Biochemist: The target is acetyl-CoA acetyltransferase from Paenibacillus: MMNEPIQQQLQPLYQADPAMVQSVKSARDRVHDVARHCLNRPVRVHTMAGHVHEGVIVHVDDDHLYIRVTVHDQTRGFFNPLASAYAYNDVILPLVLYNLLAITLLYT

The starting design is a 68-residue minibinder: SLSEEEREELREILAKLKRSAELAYRMYPMRLARIKSPGRARQLRRLYERVAEDIEASIQFVEALLAQ

Computed backbone of the complex, before any changes:
Amino acid sequence: MMNEPIQQQLQPLYQADPAMVQSVKSARDRVHDVARHCLNRPVRVHTMAGHVHEGVIVHVDDDHLYIRVTVHDQTRGFFNPLASAYAYNDVILPLVLYNLLAITLLYT
Amino acid sequence: SLSEEEREELREILAKLKRSAELAYRMYPMRLARIKSPGRARQLRRLYERVAEDIEASIQFVEALLAQ
């Protein structure tokens, strides 16, 4: 009997259950519950296509979670120093709950 | 194999996914046209493309399950 290696690294708050291949509805229900518990919290979301989104969950409905992410402008061609306070870099992305493989809470 | 009830639920999910894809095709170009900064528009386009790819991957997955 070696060390007790139960878990020595961060675990995502949601991880796809291996048996989930047989029931998409069950997976959606579990993801929905996790997302509601992470409302207004910073998260990392992994999707079925392999994309990663980091941001704050601002809303959850029956089929989506809505994540506010920051859009970074790396181009410095034109700056408007009079840009209004209404020019936000954040966008809200709707992520379909059926597409999600993992939700990880980023705040320790 | 899937029961008929499970197949019907998957068909409903597929219909929702296809509607989401249709809305993305219609809405994202319009939202991108409002962005004045070329760099910000490029970054937002990449984010929208990722969302669309996620929807398409899920459609293919559900279609594969229904094909069994």

Where does it sit?

Structural biologist: All structures and outcomes here are computed, not measured. The binder's first helix meets target Lys25, Asp63, Val96 and Tyr98. Its second covers hydrophobic target Val91 and Leu93 and reaches polar Thr47 and His51.

Biochemist: Each candidate faces the parent, the best design so far. How about binder Ile13 to Leu, Lys16 to Asp and Asp54 to Thr?

Structural biologist: The originals touch target Tyr98, Asp63 and Thr47, respectively. The candidate underperforms in silico, with no reliable pose. Asp16 may repel target Asp63.

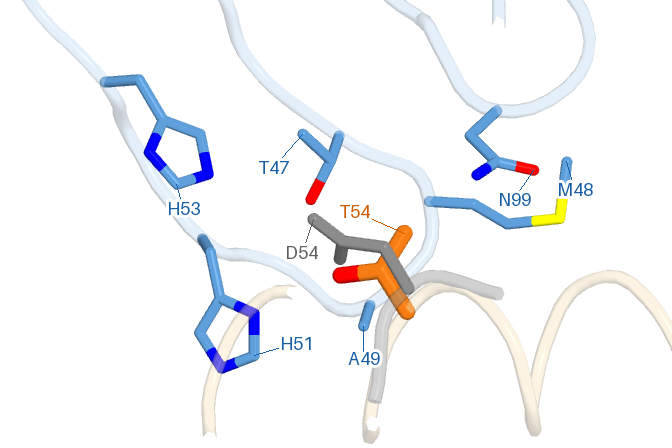
Asp54 to Thr overlaid on the parent's pose near target Thr47 and His51, with the old side chain gray, the new orange and target residues blue. In every panel, a dashed line is a polar contact in that particular model; the text goes by what most predictions agree on, which may be fewer bonds.

Biochemist: Leu10 to Lys, Gln43 to Leu and Leu47 to Met?

Structural biologist: Leu10 has no stable contact, Gln43 meets target Val71 and His72, and Leu47 meets target Leu93. Binding is less likely, by the model, and no dependable structure shows why.

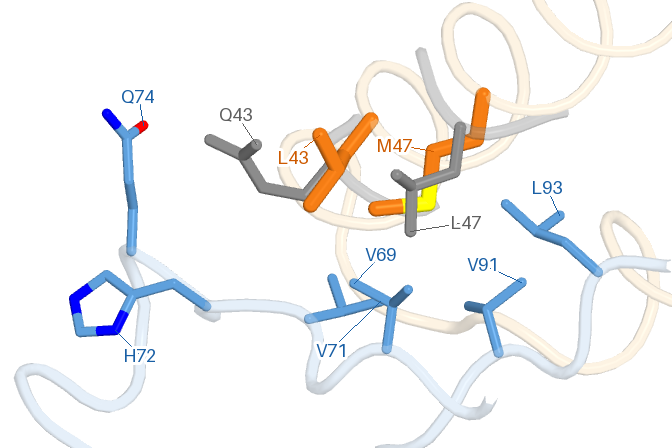
Leu47 to Met and Gln43 to Leu near target Val71 and Leu93.

Biochemist: Ser20 to Asp, Leu44 to Pro and Leu47 to Met?

Structural biologist: Ser20 grazes target His64 and Val96; the leucines cover target Val91 and Leu93. The candidate roughly ties in silico, so the parent stays. Its placement is uncertain, making this weak evidence that the helix tolerates proline.

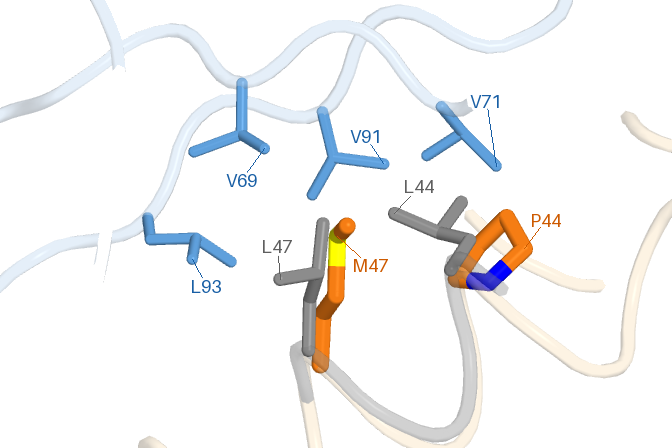
Leu47 to Met and Leu44 to Pro near target Val91 and Leu93.

Biochemist: Glu53 to Trp and Ser58 to Asn?

Structural biologist: The originals hydrogen-bond to target His51 and Asn99. This underperforms in silico and cannot be placed reliably; larger side chains may disrupt those bonds.

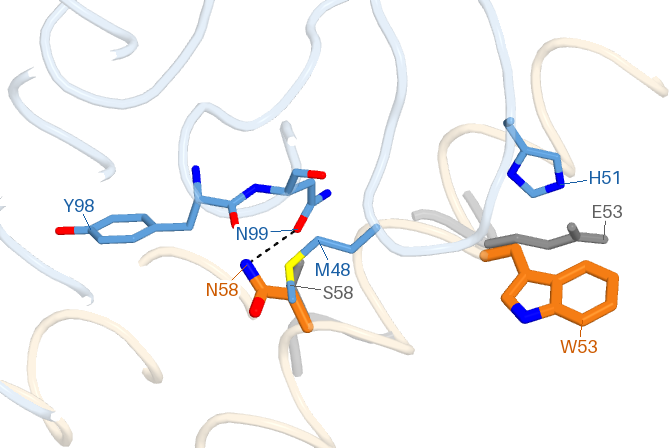
Ser58 to Asn and Glu53 to Trp near target His51 and Asn99.

Biochemist: Leu17 to Lys, Arg40 to Tyr and Ser58 to Met?

Structural biologist: Leu17 touches target Val96, Arg40 target Asp73 and Asn89, and Ser58 target Asn99. The model finds binding less likely and the pose unclear. Burying lysine or losing hydrogen bonds could contribute.

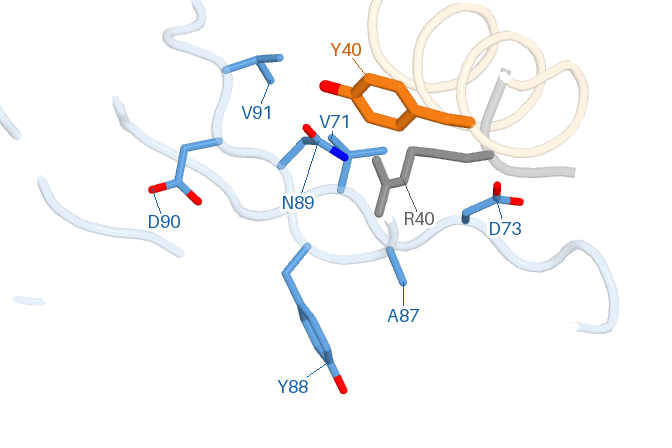
Arg40 to Tyr near target Asp73 and Asn89.

Biochemist: Leu2 to Val, Ile13 to Glu and Phe61 to Ser?

Structural biologist: Leu2 lacks a steady partner; the others rest against target Tyr98 and Val24. The candidate underperforms in silico without a settled pose, perhaps from lost hydrophobic packing.

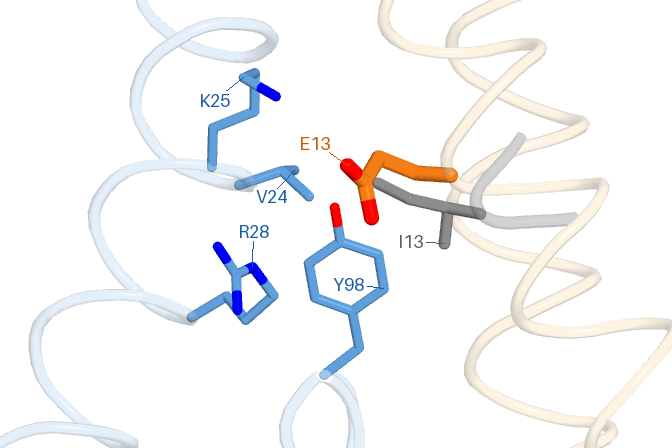
Ile13 to Glu near target Tyr98.

Biochemist: Glu9 to Lys and Leu65 to Phe?

Structural biologist: Glu9 forms a salt bridge with target Lys25, while Leu65 brushes target Val21 and Val24. Predicted binding is less likely. The pose is unresolved, but the two lysines may repel.

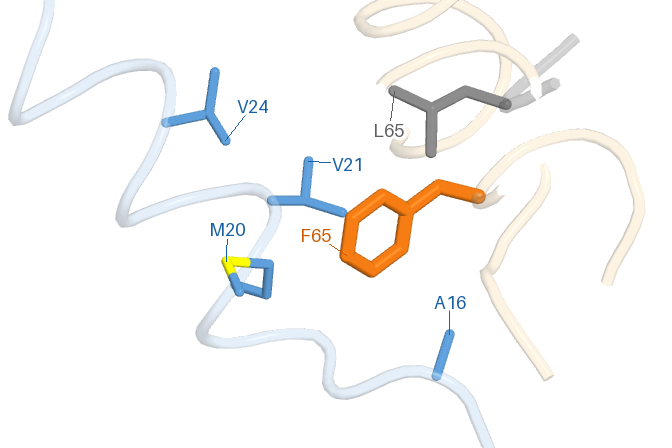
Leu65 to Phe near target Val21 and Val24.

Biochemist: Leu44 to Val, Glu53 to Arg and Asp54 to Glu?

Structural biologist: The originals contact target Val91, His51 and Thr47. The result is about level in silico and is not kept. Val44 meets target Val71 and Val91. Arg53 only grazes target His51, but Glu54 hydrogen-bonds to target Thr47, His51 and His53, possibly compensating.

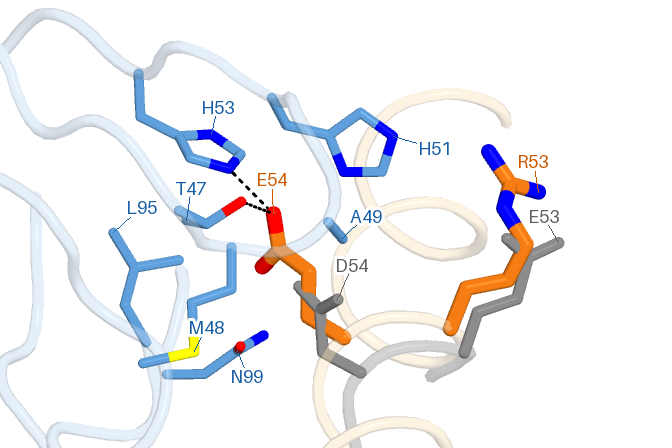
Asp54 to Glu and Glu53 to Arg near target Thr47, His51 and His53.

Biochemist: Leu2 to Ala, Leu10 to Phe and Leu17 to Phe?

Structural biologist: Only Leu17 has a steady partner, target Val96. This underperforms in silico, with no trustworthy pose; the rings may crowd the packing.

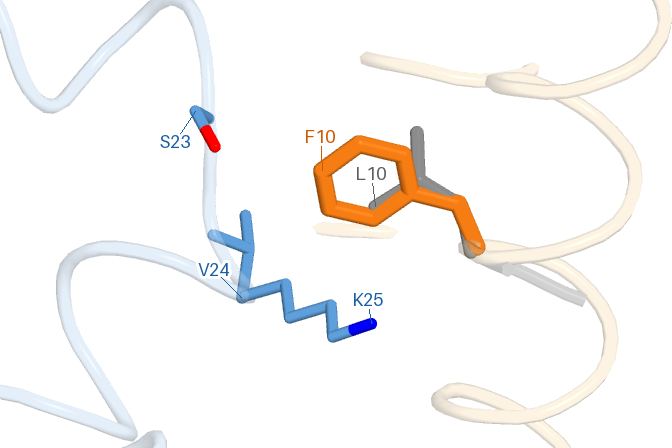
Leu10 to Phe overlaid on the parent's pose near target Val24.

Biochemist: Arg40 to Lys and Arg50 to Gln?

Structural biologist: Arg40 meets target Asp73 and Asn89, and Arg50 leans on target His51. Binding is about as likely, by the model, so the parent stays. Lys40 gains contacts, including a hydrogen bond to the target's Tyr86 backbone, but no longer bonds to Asn89. Gln50 still touches target His51, while binder Glu53 loses its packing there. Gains and losses may cancel.

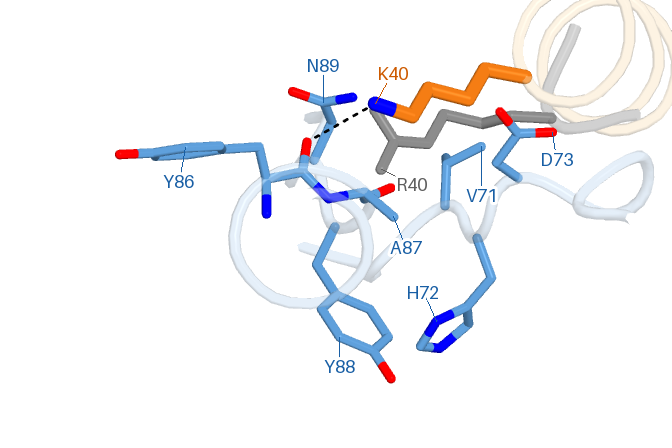
Arg40 to Lys near target Asp73, Tyr86 and Asn89.

Biochemist: Lys16 to Asn and Asp54 to Asn?

Structural biologist: Lys16 pairs with target Asp63, and Asp54 hydrogen-bonds to target Thr47. By the model, binding is less likely. Placement is uncertain, though losing the acid beside the target's histidines might matter.

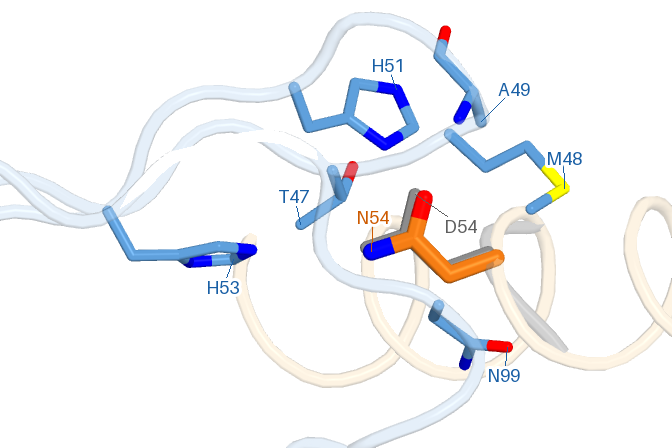
Asp54 to Asn overlaid on the parent's pose near target Thr47, His51 and His53.

Biochemist: Lys16 to Leu, Ser20 to Asp and Asp54 to Pro?

Structural biologist: Lys16 and Asp54 have those same partners, and Ser20 brushes target His64 and Val96. The candidate underperforms in silico, with no clear placement. Proline removes the acid and may distort the helix.

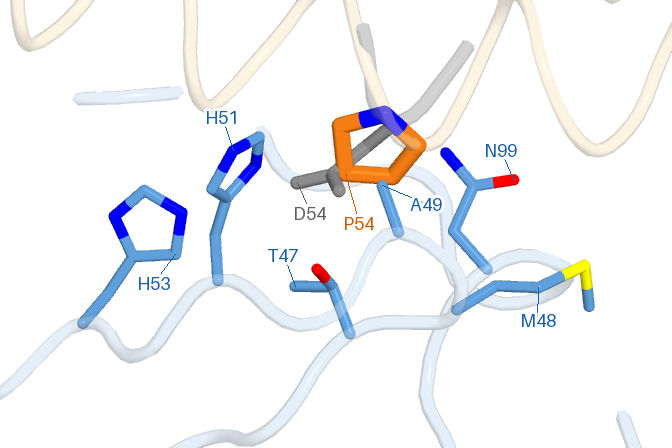
Asp54 to Pro overlaid on the parent's pose near target Thr47 and Asn99.

Biochemist: Ile13 to Met, Tyr48 to Phe and Val51 to Phe?

Structural biologist: Ile13 rests on target Tyr98, the other two on target Leu93. The model rates binding less likely and leaves the pose in doubt. All three replacements are hydrophobic, so shape or the lost hydroxyl may matter.

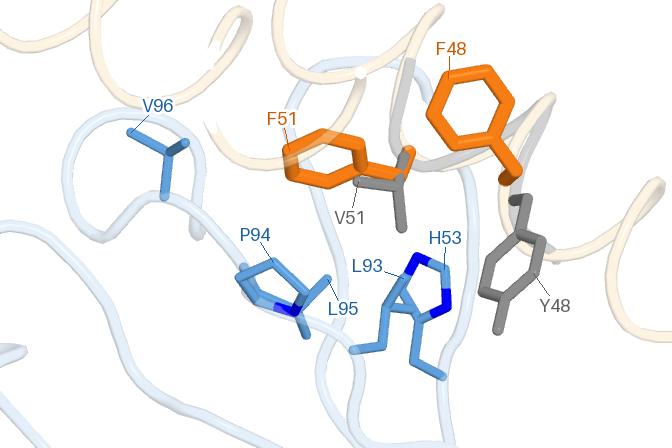
Val51 to Phe and Tyr48 to Phe near target Leu93 and Pro94.

Biochemist: Arg40 to Lys and Gln43 to Tyr?

Structural biologist: Arg40 contacts target Asp73 and Asn89; Gln43 contacts target Val71 and His72. This candidate outperforms in silico and becomes the parent. Lys40 touches target Val71 and Asp73 and hydrogen-bonds to the target's Ala87 backbone. Tyr43 spans target Val71, His72 and Gln74. Its broad ring may cover that loop better, but neither substitution is tested alone.

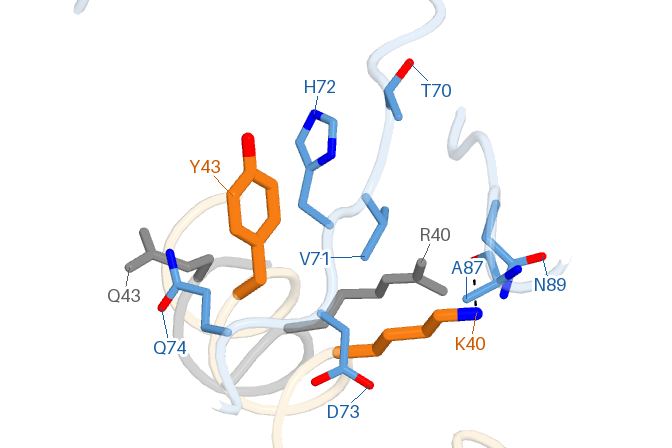
Arg40 to Lys and Gln43 to Tyr near target Val71, His72 and Asp73.

Biochemist: Leu17 to Phe and Glu53 to Met?

Structural biologist: In this parent, Leu17 sits against target Val96 and Tyr98, and Glu53 hydrogen-bonds to target His51. Binding is far less likely, by the model, with no dependable pose. The ring may be too bulky, and methionine is a poor hydrogen-bond partner.

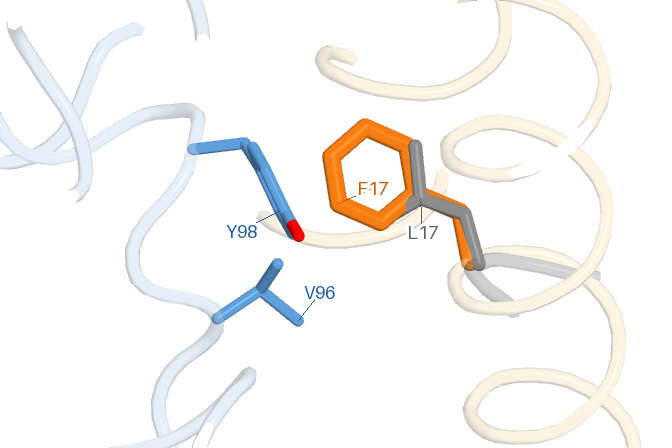
Leu17 to Phe overlaid on the parent's pose near target Val96 and Tyr98.

Biochemist: Glu6 to Asp, Arg31 to Gln and Arg50 to Asp?

Structural biologist: Glu6 touches target Val21 and Gln22, Arg31 grazes target Ile92, and Arg50 rests on target His51. The candidate outperforms by a wide margin in silico and is the new parent. Asp6 keeps target Val21, Gln31 hydrogen-bonds to the target's Ile92 backbone, and Asp50 to target His51. Elsewhere, binder Ser20 and Leu23 settle against target His64, though some hydrophobic contacts disappear. The new hydrogen bonds may explain the gain, but the substitutions' shares cannot be separated.

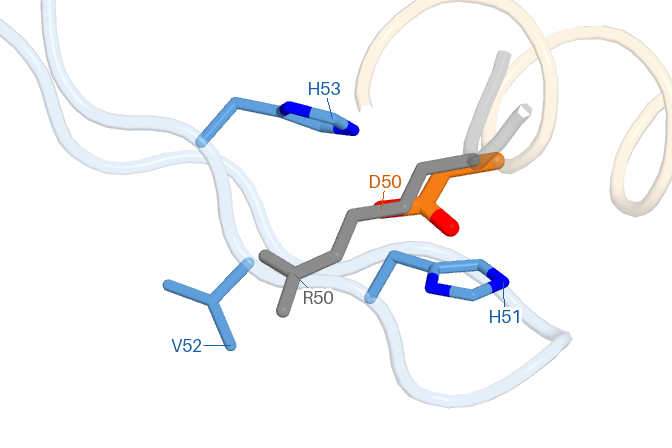
Arg50 to Asp near target His51 and His53.

Biochemist: Glu9 to Ser, Lys16 to Leu and Ile35 to Phe?

Structural biologist: The first two form salt bridges with target Lys25 and Asp63; Ile35 skims target Val91. The candidate roughly matches the parent in silico and is not kept. Ser9 hydrogen-bonds to target Lys25, Leu16 meets target Asp63 and Tyr98, and Phe35 nestles among target Val71, Tyr88, Asn89 and Val91. Added packing may offset the lost bridges.

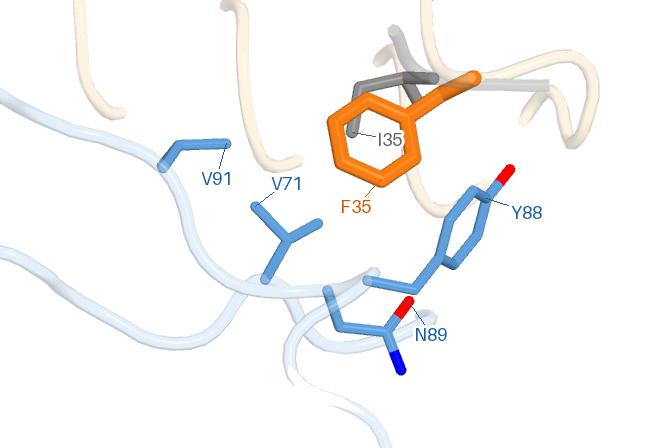
Ile35 to Phe near target Val71, Tyr88 and Val91.

Biochemist: Glu9 to Trp, Gln31 to Arg and Glu53 to Asn?

Structural biologist: Glu9 engages target Gln22 and Lys25, Gln31 the target's Ile92 backbone, and Glu53 target His51. This underperforms heavily in silico. Trp9 lies against target Val21, Val24, Lys25 and Arg28, but Arg31 and Asn53 find no stable partners. The binder shifts, losing packing at target Asp63 and His64. The missing polar bonds may have held it in register.

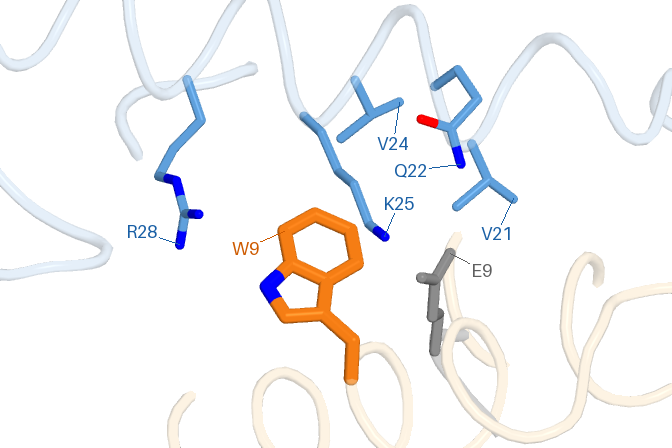
Glu9 to Trp near target Val21, Lys25 and Arg28.

Biochemist: Which design is best overall?

Structural biologist: The one carrying Glu6 to Asp, Arg31 to Gln, Arg40 to Lys, Gln43 to Tyr and Arg50 to Asp. It far outperforms the start in silico, with a confidently predicted interface: SLSEEDREELREILAKLKRSAELAYRMYPMQLARIKSPGKARYLRRLYEDVAEDIEASIQFVEALLAQ

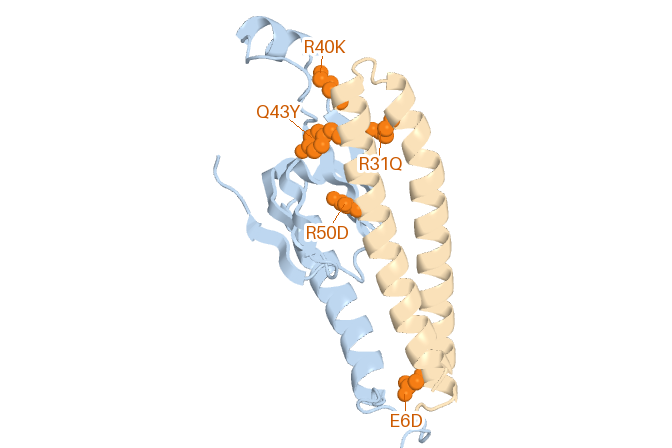
The final complex, with the target pale blue, the binder pale orange and side chains that differ from the start as orange spheres.

Biochemist: What does this target want from a binder?

Structural biologist: The predictions favor a close-fitting hydrophobic center: binder Leu44, Leu47, Tyr48 and Val51 over target Val91 and Leu93, with Ile13 on target Tyr98. Around it, they favor acids at binder positions 50, 53 and 54 facing target His51 and Thr47, Gln31 bonding to the target backbone, and Lys40 with Tyr43 beside target Val71. The salt bridges from binder Glu9 and Lys16 appear replaceable when packing is added.

Because substitutions come in groups, the cautions are tentative. The predictions disfavor removing the acid at binder position 54, placing like charges opposite target Lys25 or Asp63, replacing binder Ile13 or Leu17, and enlarging binder Ser58.